Designing a minibinder against 5-formyltetrahydrofolate cyclo-ligase

Let's begin with a tyrosine. It sits in a loop of our target, 5-formyltetrahydrofolate cyclo-ligase from Staphylococcaceae, just ahead of a run of glycines, offering both an aromatic face and a hydroxyl to a partner. Our partner is a helical minibinder of 91 residues. Every structure and binding effect here is a model's prediction, and experiments might tell a different story.

Here is the target: MSKKELRQNMISILKNMDTDDKNAAADNITVHAKEYIASRGFKSVGIVLPMKIEYDTWKLIDELLAMDVEVYSPQCHYDDKSMTFHRLTSRDEVTTDEKNIPIPDTAAPVNNDVDLLIVPGLIFSPDGYRIGYGGGFYDRFLTNFGGSTASLIFSEQIGETIVMEHDLPVDALITDKEIFNVKEVRENEK

And here is the starting binder: MLSKEEAREEVRKHLPEEDREKVDRFIEAVFKDFGVPENEPVPDWVLELLKAGVAAFEDDDEDLADLLAEKGMSPAVGQRIMNIYYEYFID

Modelled complex:
């Protein structure tokens, strides 16, 4: 099955999820993410602003802003496909970039070396590889990123992927059902 | 830069008549979502998104995500255009 077909099928699944079930699942993802962050003592988190049909990251961002955890959200630089993560302290600090994409205040402090990076994607393999929306921004960023990585996904988003030579997996999948420490899974498999 | 009407014509000029209504709905959704004002020209990068979407619609072998990657589009841009594409072109 091609990447095009895999993406189409997953977008259909996510769009057709029952609203109440999806909201309950999102609440469980939020609970599991807070547990993951607290248990590991992470003090800084890089996380995308919400994207339609996926887990609503505002749910977690609001919780982190109420805790002693710094939140950073990305600005994408389209000319060189790089990203900078700017401090976010409230929902009111959101603006838009030149493509009308929500971004944090670009004058706010930058931290690309956060303790935990939340990596977006559409489909994730059981061992942490992902199919996204193209462009390769996160794969580029992850090449020199030394912190922990995780993704916040509905359990329906776990599936088969097409892994390319330079694809970089995440360390954990935080789902509505449980937390999968998938880096340990890869290290236990040959 | 093209007006909205010029952009519609540029994007759909080679399409059969039966596809034009569907493509026009896709185009309008893109303009709305990316904030293209009614009386202003269409930015070139928006025109490229429209062309990529129509190319993927016309040709089963074209992958919208690959076309967007060639244009350097971010995950957020890619997600938004992909959602519109599936809303208007995929049953």
């Amino acid at each position: 099955m091609s990447k095009k077909e895999l993406r189409q099928n997953m977008i259909s699944i996510l769009k057709n999820m029952d609203t109440d079930d999806k909201n309950a699942a999102a609440d469980n993802i939020t609970v599991h993410a807070k547990e993951y962050i607290a248990s590991r003592g992470f003090k800084s988190v890089g996380i995308v602003l919400p994207m339609k049909i996926e887990y609503d990251t505002w749910k977690l961002i609001d919780e982190l802003l109420a805790m002693d955890v710094e939140v950073y959200s990305p600005q994408c630089h389209y000319d060189d496909k790089s990203m900078t993560f700017h401090r976010l302290t409230s929902r009111d600090e959101v603006t838009t970039d030149e493509k009308n994409i929500p971004i944090p205040d670009t004058a706010a402090p930058v931290n690309n070396d956060v303790d935990l990076l939340i990596v977006p994607g559409l489909i994730f393999s059981p061992d942490g590889y992902r199919i996204g929306y193209g462009g390769g921004f996160y794969d580029r960023f992850l090449t020199n990123f030394g912190g922990s990585t995780a993704s916040l996904i509905f359990s329906e988003q776990i599936g088969e992927t097409i892994v390319m030579e330079h694809d970089l997996p995440v360390d954990a999948l935080i789902t509505d059902k449980e937390i999968f420490n998938v880096k340990e899974v890869r290290e236990n498999e040959k | 830069m093209l007006s909205k009407e010029e952009a519609r014509e540029e994007v759909r000029k080679h399409l059969p008549e039966e596809d034009r209504e569907k493509v026009d709905r896709f185009i309008e959704a893109v303009f709305k979502d990316f904030g293209v004002p009614e009386n202003e020209p269409v930015p070139d990068w928006v025109l490229e998104l429209l062309k990529a979407g129509v190319a993927a619609f016309e040709d089963d072998d074209e992958d919208l995500a690959d076309l967007l990657a060639e244009k350097g589009m971010s995950p957020a841009v890619g997600q938004r255009i992909m959602n519109i594409y599936y809303e208007y072109f995929i049953d």

That tyrosine is the target's Tyr133. Nearby lie the target loops carrying Met51 to Glu54 and Lys99, and a helix running from Lys4 to Lys15. The binder meets this site mostly with its fifth helix. Each round makes one or more substitutions in the current lead, the best design so far, and is judged against it.

1. We start with Phe34Leu, in the binder's second helix, where the phenylalanine only grazes the target's Lys99 and Asn100. The variant is predicted to bind more weakly. Leu34's backbone hydrogen-bonds to Asn100 and a few contacts appear elsewhere, but the salt bridge from binder Glu87 to target Lys15 disappears. Perhaps the ring helps hold the binder's shape. We keep the starting design.

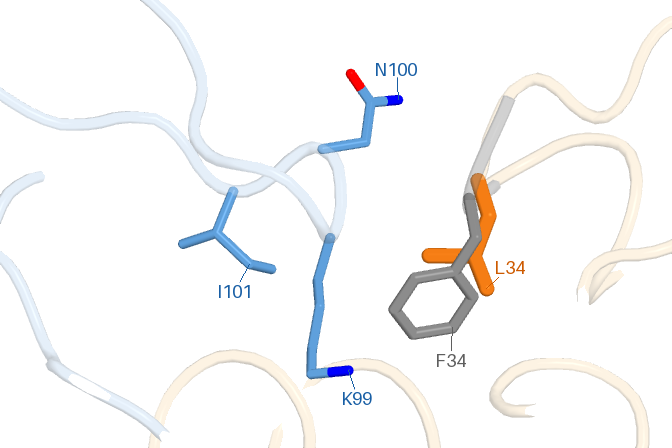
Phe34Leu beside target Lys99, Asn100 and Ile101, with the old side chain in gray, the new one in orange and the target's residues in blue. Here and below, any dashes link polar atoms that lie close in one sampled model; the text goes by what most predictions agree on, which may be fewer bonds.

2. Next comes Ala65Met, in the fourth helix, where the alanine rests against the target's Arg7. Predicted affinity increases. Methionine keeps that contact and also reaches Tyr133, while binder Met73 gains a backbone hydrogen bond with target Gly135. A long, flexible, nonpolar side chain probably fills space that alanine leaves empty. This becomes the current lead.

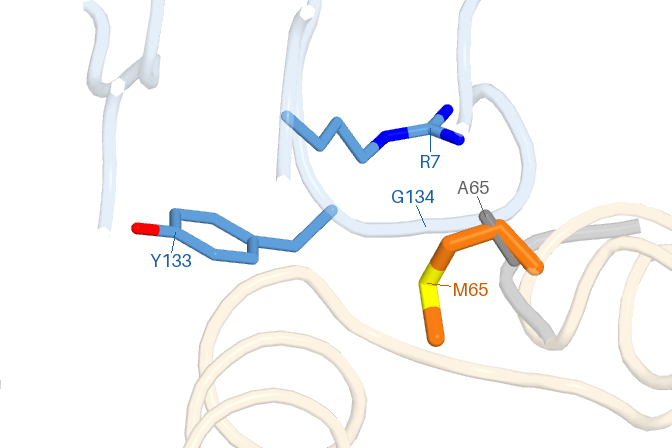
Ala65Met with target Arg7, Tyr133 and Gly134.

3. Now take Glu70Gln together with Gln79Phe. The binder's Glu70, in a loop, just brushes target Lys81. Gln79, in the fifth helix, lies against Met51 and Tyr133 and hydrogen-bonds to the backbone of Lys52. Computed binding goes down sharply. Gln70 finds no lasting contact. Phe79 adds packing on Ile53 and Glu54 but cannot make the hydrogen bond, and the Met73 bond goes too. Covering polar backbone with a ring may be costly, though we cannot separate the two substitutions. Neither is kept.

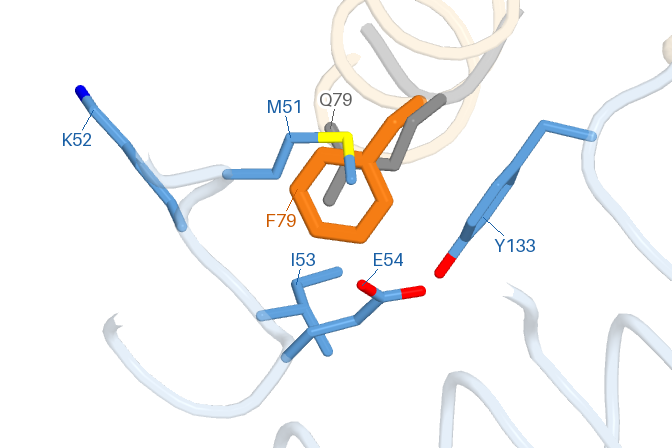
Gln79Phe with target Met51 through Glu54 and Tyr133.

4. This round pairs Trp45Phe with Gln79Ile. Trp45, in the third helix, leans on the target's Lys99, and Gln79 has the contacts we just saw. The modelled interaction gets weaker. Phe45 still meets Lys99, and Ile79 still meets Met51 and Tyr133, but the bonds to Lys52 and Gly135 are missing. Losing a polar group at 79 is again a plausible cause, although the smaller ring at 45 could contribute. The lead stands.

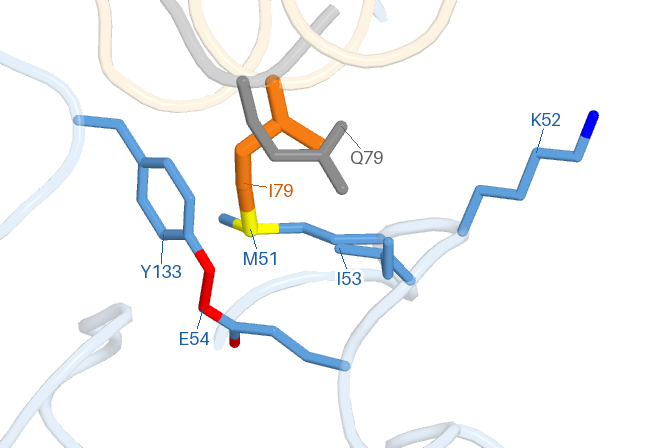
Gln79Ile with target Met51 through Glu54 and Tyr133.

5. Consider Val77Asp. This valine, early in the fifth helix, nestles among the target's Tyr78, Lys99 and Ile101. The substitution is predicted to impair binding severely. The model cannot place the binder with confidence, so we have no new contacts to read. The likely trouble is a charge, which needs water or polar partners, pushed into a largely nonpolar recess. Valine stays.

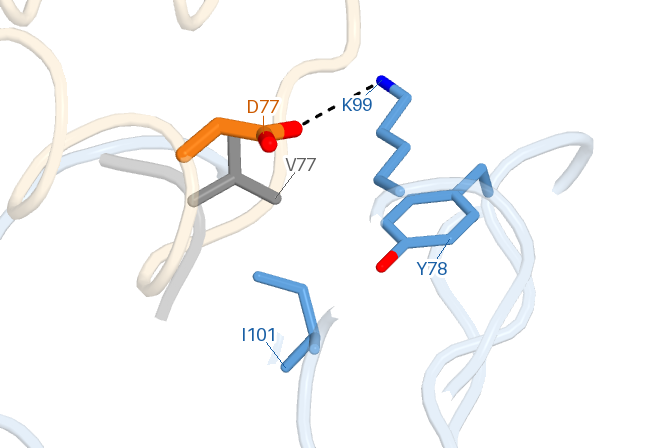
Val77Asp with target Tyr78, Lys99 and Ile101.

6. Here we combine Phe34Ala and Glu87Lys. Phe34 skims the target's Lys99 and Asn100, while Glu87, late in the fifth helix, forms the salt bridge with Lys15. Predicted affinity decreases. Ala34 hardly reaches Asn100, Lys87 has no steady partner, and the Met73 bond is lost. Facing one lysine with another looks unfavorable, but removing the ring at 34 may also matter. We drop both.

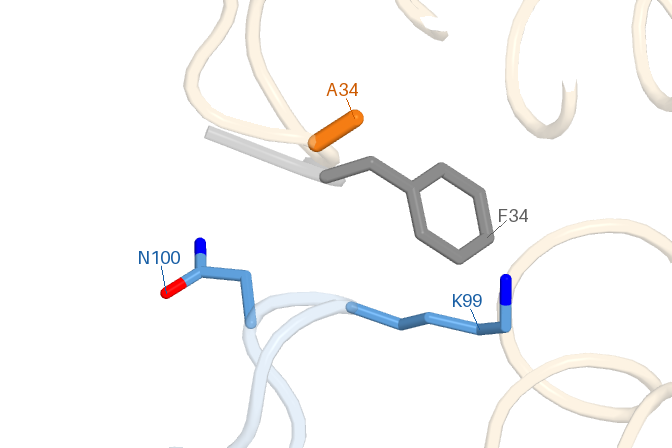
Phe34Ala with target Lys99 and Asn100.

7. On to Tyr86Gln, where the binder's tyrosine lies along the target helix at Gln8 and Ile11. Computed binding is about the same. Gln86 packs against Ile11, Lys15 and Ile53, and its backbone hydrogen-bonds to Lys15. Other packing appears, so the ring seems replaceable. Notice that the Met73 bond vanishes here too, so its loss alone is a poor explanation for other outcomes. The lead is unchanged.

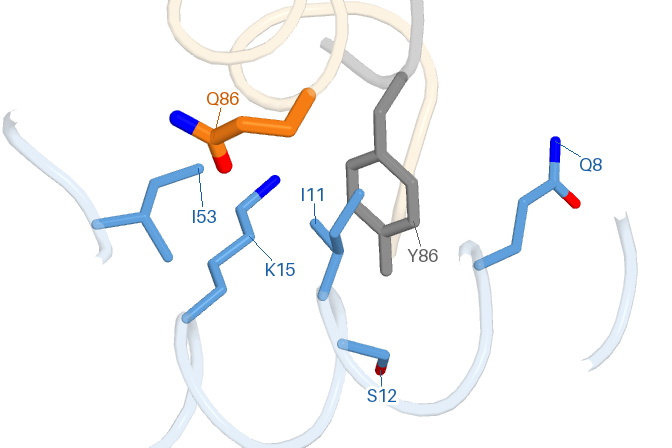
Tyr86Gln with target Gln8, Ile11, Ser12, Lys15 and Ile53.

8. Val77Glu returns us to the valine among the target's Tyr78, Lys99 and Ile101. This design is predicted to bind far more weakly. Glutamate does form a salt bridge with Lys99 and keeps touching Ile101, but it gives up Tyr78. Apparently an ion pair cannot make up for the loss of a snug nonpolar fit. We set it aside.

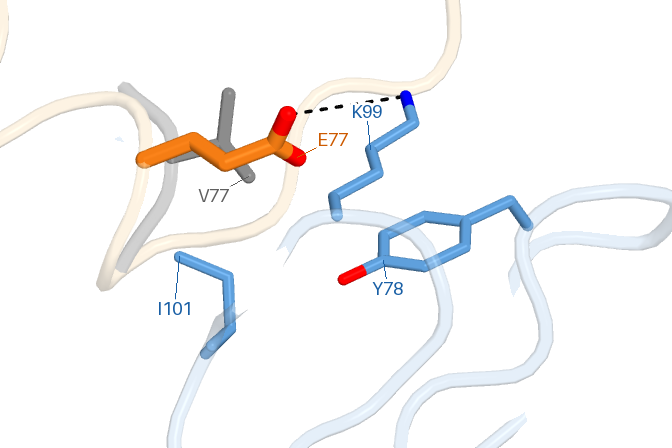
Val77Glu with target Tyr78, Lys99 and Ile101.

9. With Val77Trp, we replace the same valine and its packing on Tyr78, Lys99 and Ile101. The modelled interaction gets much weaker. Tryptophan touches only Ile101, and the binder's neighboring Ala76 loses its own hold on that residue. Binder Gln79 gains a hydrogen bond to Tyr133, evidently too little to compensate. Taken together, the variants suggest that this recess needs a side chain both small and nonpolar. Val77 remains.

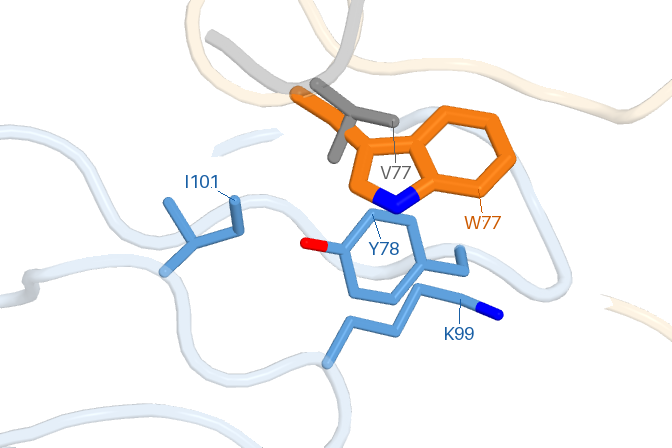
Val77Trp with target Tyr78, Lys99 and Ile101.

10. Now we try Met65Phe with Gln79Phe. Met65 spans the target's Arg7 and Tyr133, and Gln79 touches Met51 and Tyr133 while bonding to the Lys52 backbone. Predicted affinity decreases steeply. Phe65 keeps both partners and Phe79 packs on Met51, Glu54 and Tyr133, but the Lys52 and Gly135 bonds go, and binder Met82 leaves Tyr133. Two rigid rings may crowd the tyrosine. Both designs with Phe79 fare badly, which casts suspicion on it without isolating it. The lead holds.

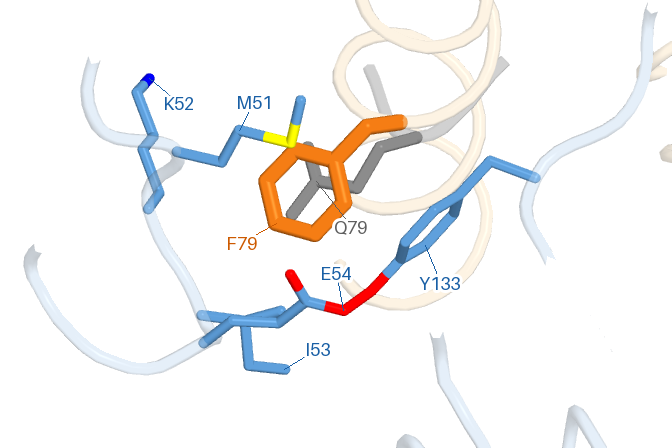
Gln79Phe with target Met51 through Glu54 and Tyr133.

11. Our next substitution is Arg80Pro. The binder's arginine hydrogen-bonds to the backbone of target Asn100 and lies across Ile101. Computed binding goes down a long way. Proline maintains no contact with the target, and the Met73 bond disappears. Lacking a backbone amide hydrogen, proline probably also distorts the fifth helix. We keep arginine.

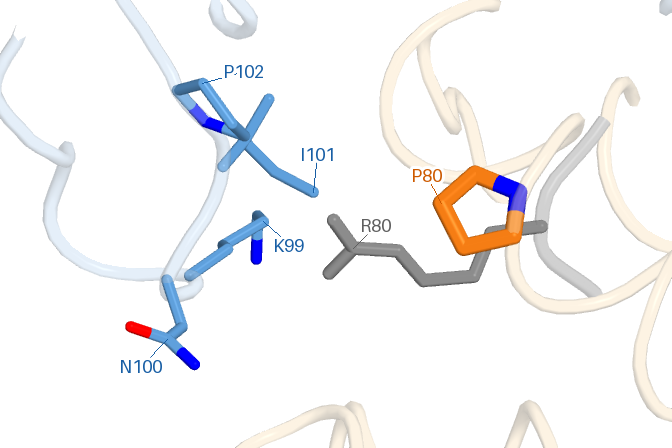
Arg80Pro with target Lys99 through Pro102.

12. Ala76Leu and Arg80Phe come together. Both original residues touch the target's Ile101, and Arg80 adds its bond to Asn100. The pair is predicted to impair binding. Leu76 extends to Cys76 of the target, and Phe80 packs on Met51, Ile101 and Pro102, but the Asn100 and Gly135 bonds are gone. The extra packing may not repay the arginine's hydrogen bond, or leucine may be too bulky. Neither goes forward.

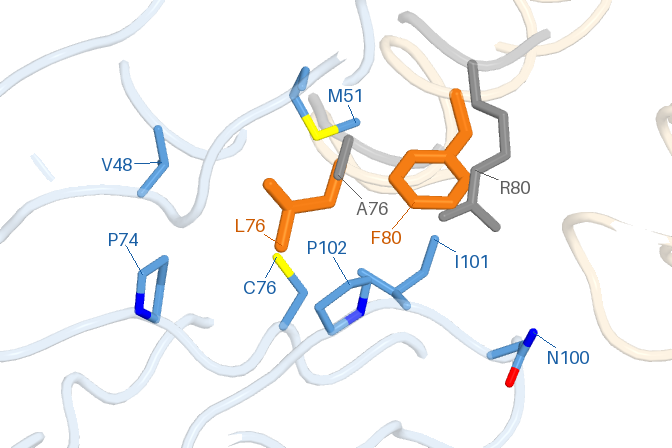
Arg80Phe and Ala76Leu with target Val48, Met51, Pro74, Cys76, Asn100, Ile101 and Pro102.

13. Asp60Glu takes us to a binder loop, where the aspartate in the current lead makes only glancing contact with target Lys4. Predicted affinity is essentially unchanged. Glu60 hydrogen-bonds to Lys4 through its backbone. The charge is the same and the bond does not use the side chain, which may be why the extra length matters little. Asp60 stays.

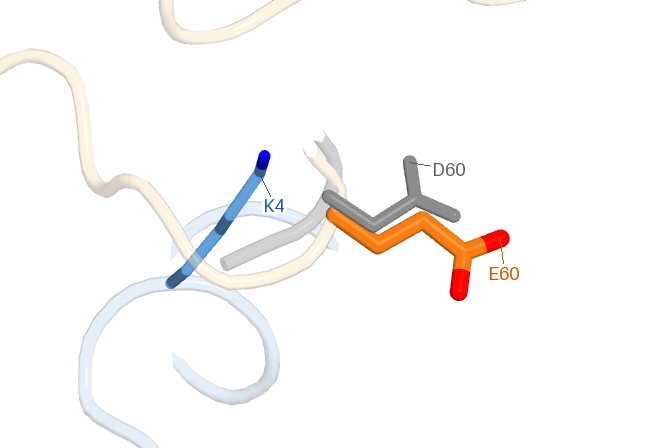
Asp60Glu with target Lys4.

14. Take Phe34Tyr with Glu87Arg, again changing the ring at the fringe of the target's Lys99 and Asn100, and the salt-bridge partner of Lys15. The result is predicted to bind more weakly. Tyr34's backbone bonds to Asn100, Arg87 scarcely meets Lys15, and binder Met73 trades its Gly135 bond for packing on Lys99. All three designs altered at 34 lose the Lys15 salt bridge, so that loss is a plausible common cause, though an unproven one. The lead is retained.

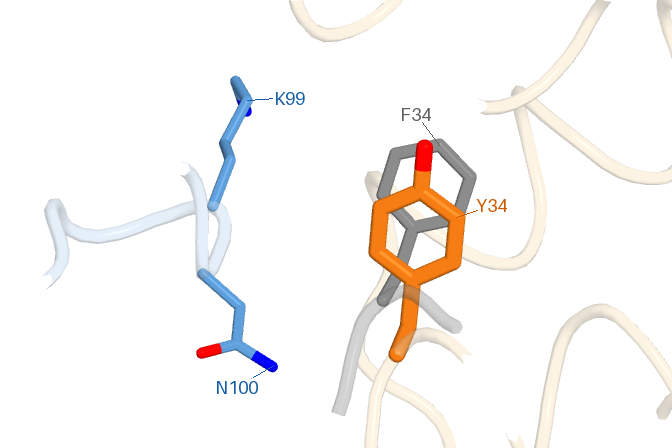
Phe34Tyr with target Lys99 and Asn100.

15. Pro75Ile changes the start of the fifth helix, where proline sits against the target's Phe137 and Tyr138. The modelled interaction gets far weaker. Isoleucine keeps only Tyr138, binder Asp63 slips off Lys4, and the Met73 bond is lost. Proline suits the first turn of a helix and stacks well on aromatic rings, and a branched chain probably does neither job as well. Proline stays.

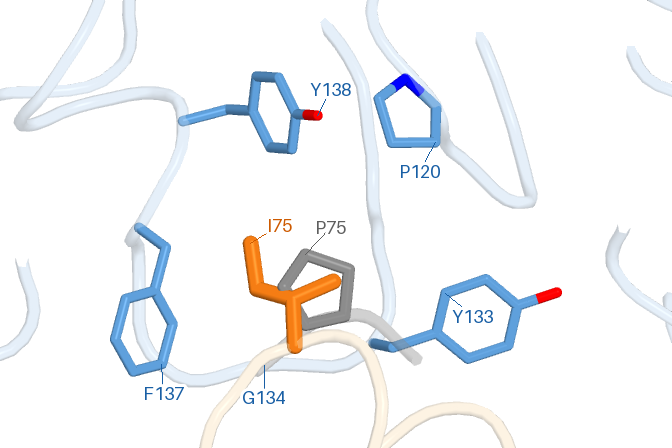
Pro75Ile with target Pro120, Tyr133, Gly134, Phe137 and Tyr138.

16. Now look at Glu62Leu with Gln79Asp. Glu62, in a binder loop, bonds through its backbone to target Lys4. Gln79 touches Met51 and Tyr133 and bonds to the Lys52 backbone. Computed binding goes up. Leu62 preserves the Lys4 bond, while Asp79 bonds to the backbones of both Lys52 and Ile53 and packs on them as well as Met51 and Tyr133. Binder Asn83 also gains contacts with Lys15, Lys52 and Ile53. A short carboxylate is well suited to accepting bonds from adjacent backbone amides, which would also explain the poor showing of nonpolar residues here, though Leu62 may share the credit. Both substitutions enter the current lead.

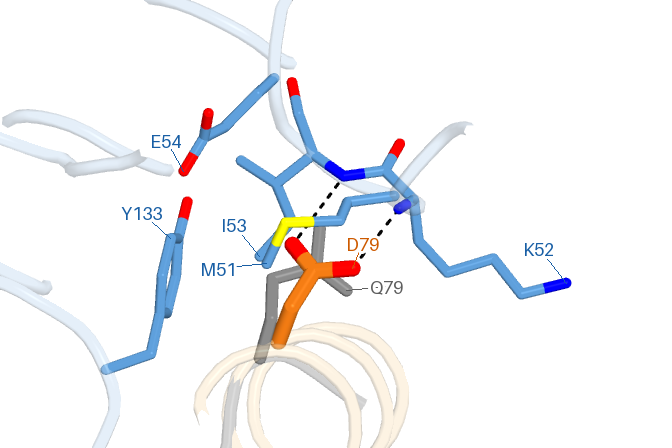
Gln79Asp with target Met51 through Glu54 and Tyr133.

17. We turn to Asn83Phe with Tyr86Gln, both in the fifth helix. Asn83 hydrogen-bonds to target Lys15 and touches Lys52 and Ile53, while Tyr86 now rests on Ile11, Ser12 and Lys15. The pair is predicted to improve binding. Phe83 packs on Lys15, Lys52 and Ile53, and Gln86 touches Ile11 and bonds to the backbone of Gln8. Binder Glu87 and Asp91 both gain salt bridges to Lys15. The ring likely suits the isoleucine and the lysines' nonpolar stems. Tyr86Gln alone made little difference earlier, but in another background, so the two may be cooperating. We keep both.

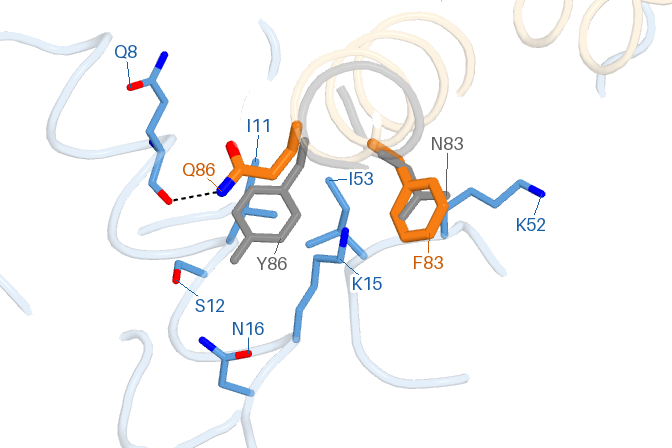
Tyr86Gln and Asn83Phe with target Gln8, Ile11, Ser12, Lys15, Asn16, Lys52 and Ile53.

That gives us the best design overall, carrying Glu62Leu, Ala65Met, Gln79Asp, Asn83Phe and Tyr86Gln. It is predicted to bind far more tightly than the start, with a confidently modelled interface.

Here is its sequence: MLSKEEAREEVRKHLPEEDREKVDRFIEAVFKDFGVPENEPVPDWVLELLKAGVAAFEDDDLDLMDLLAEKGMSPAVGDRIMFIYQEYFID

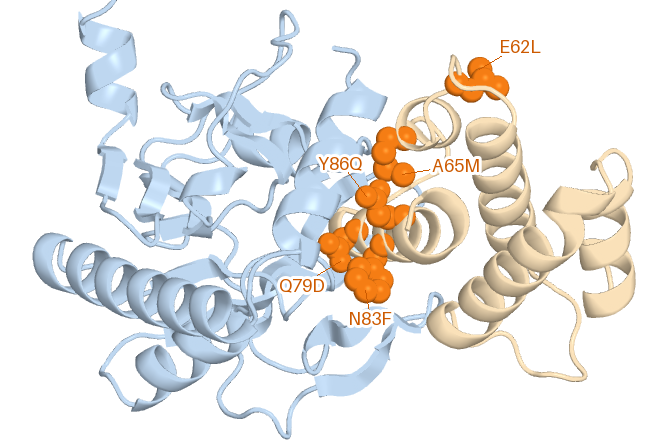
The whole final complex, with the target in pale blue, the binder in pale orange and the side chains that differ from the start as orange spheres.

So what does this target want? The predictions favor a fifth helix anchored by Pro75 against the target's Phe137 and Tyr138, and by a small nonpolar Val77 among Tyr78, Lys99 and Ile101. They favor methionine at binder position 65, spanning Arg7 and our Tyr133. From paired substitutions, they also point to Asp79 at the Lys52 and Ile53 backbone, despite the like charge of nearby Glu54, and to Phe83 with Gln86. Arg80 should keep its bond to the target's Asn100, acidic side chains should face Lys15, and binder backbone can serve Lys4.

They argue against charge or bulk at 77, isoleucine at 75, proline at 80 and, less certainly, nonpolar residues at 79, positive charge at 87 or replacing Phe34. Above all, they favor a polar partner for the target's exposed backbone over simply adding more packing.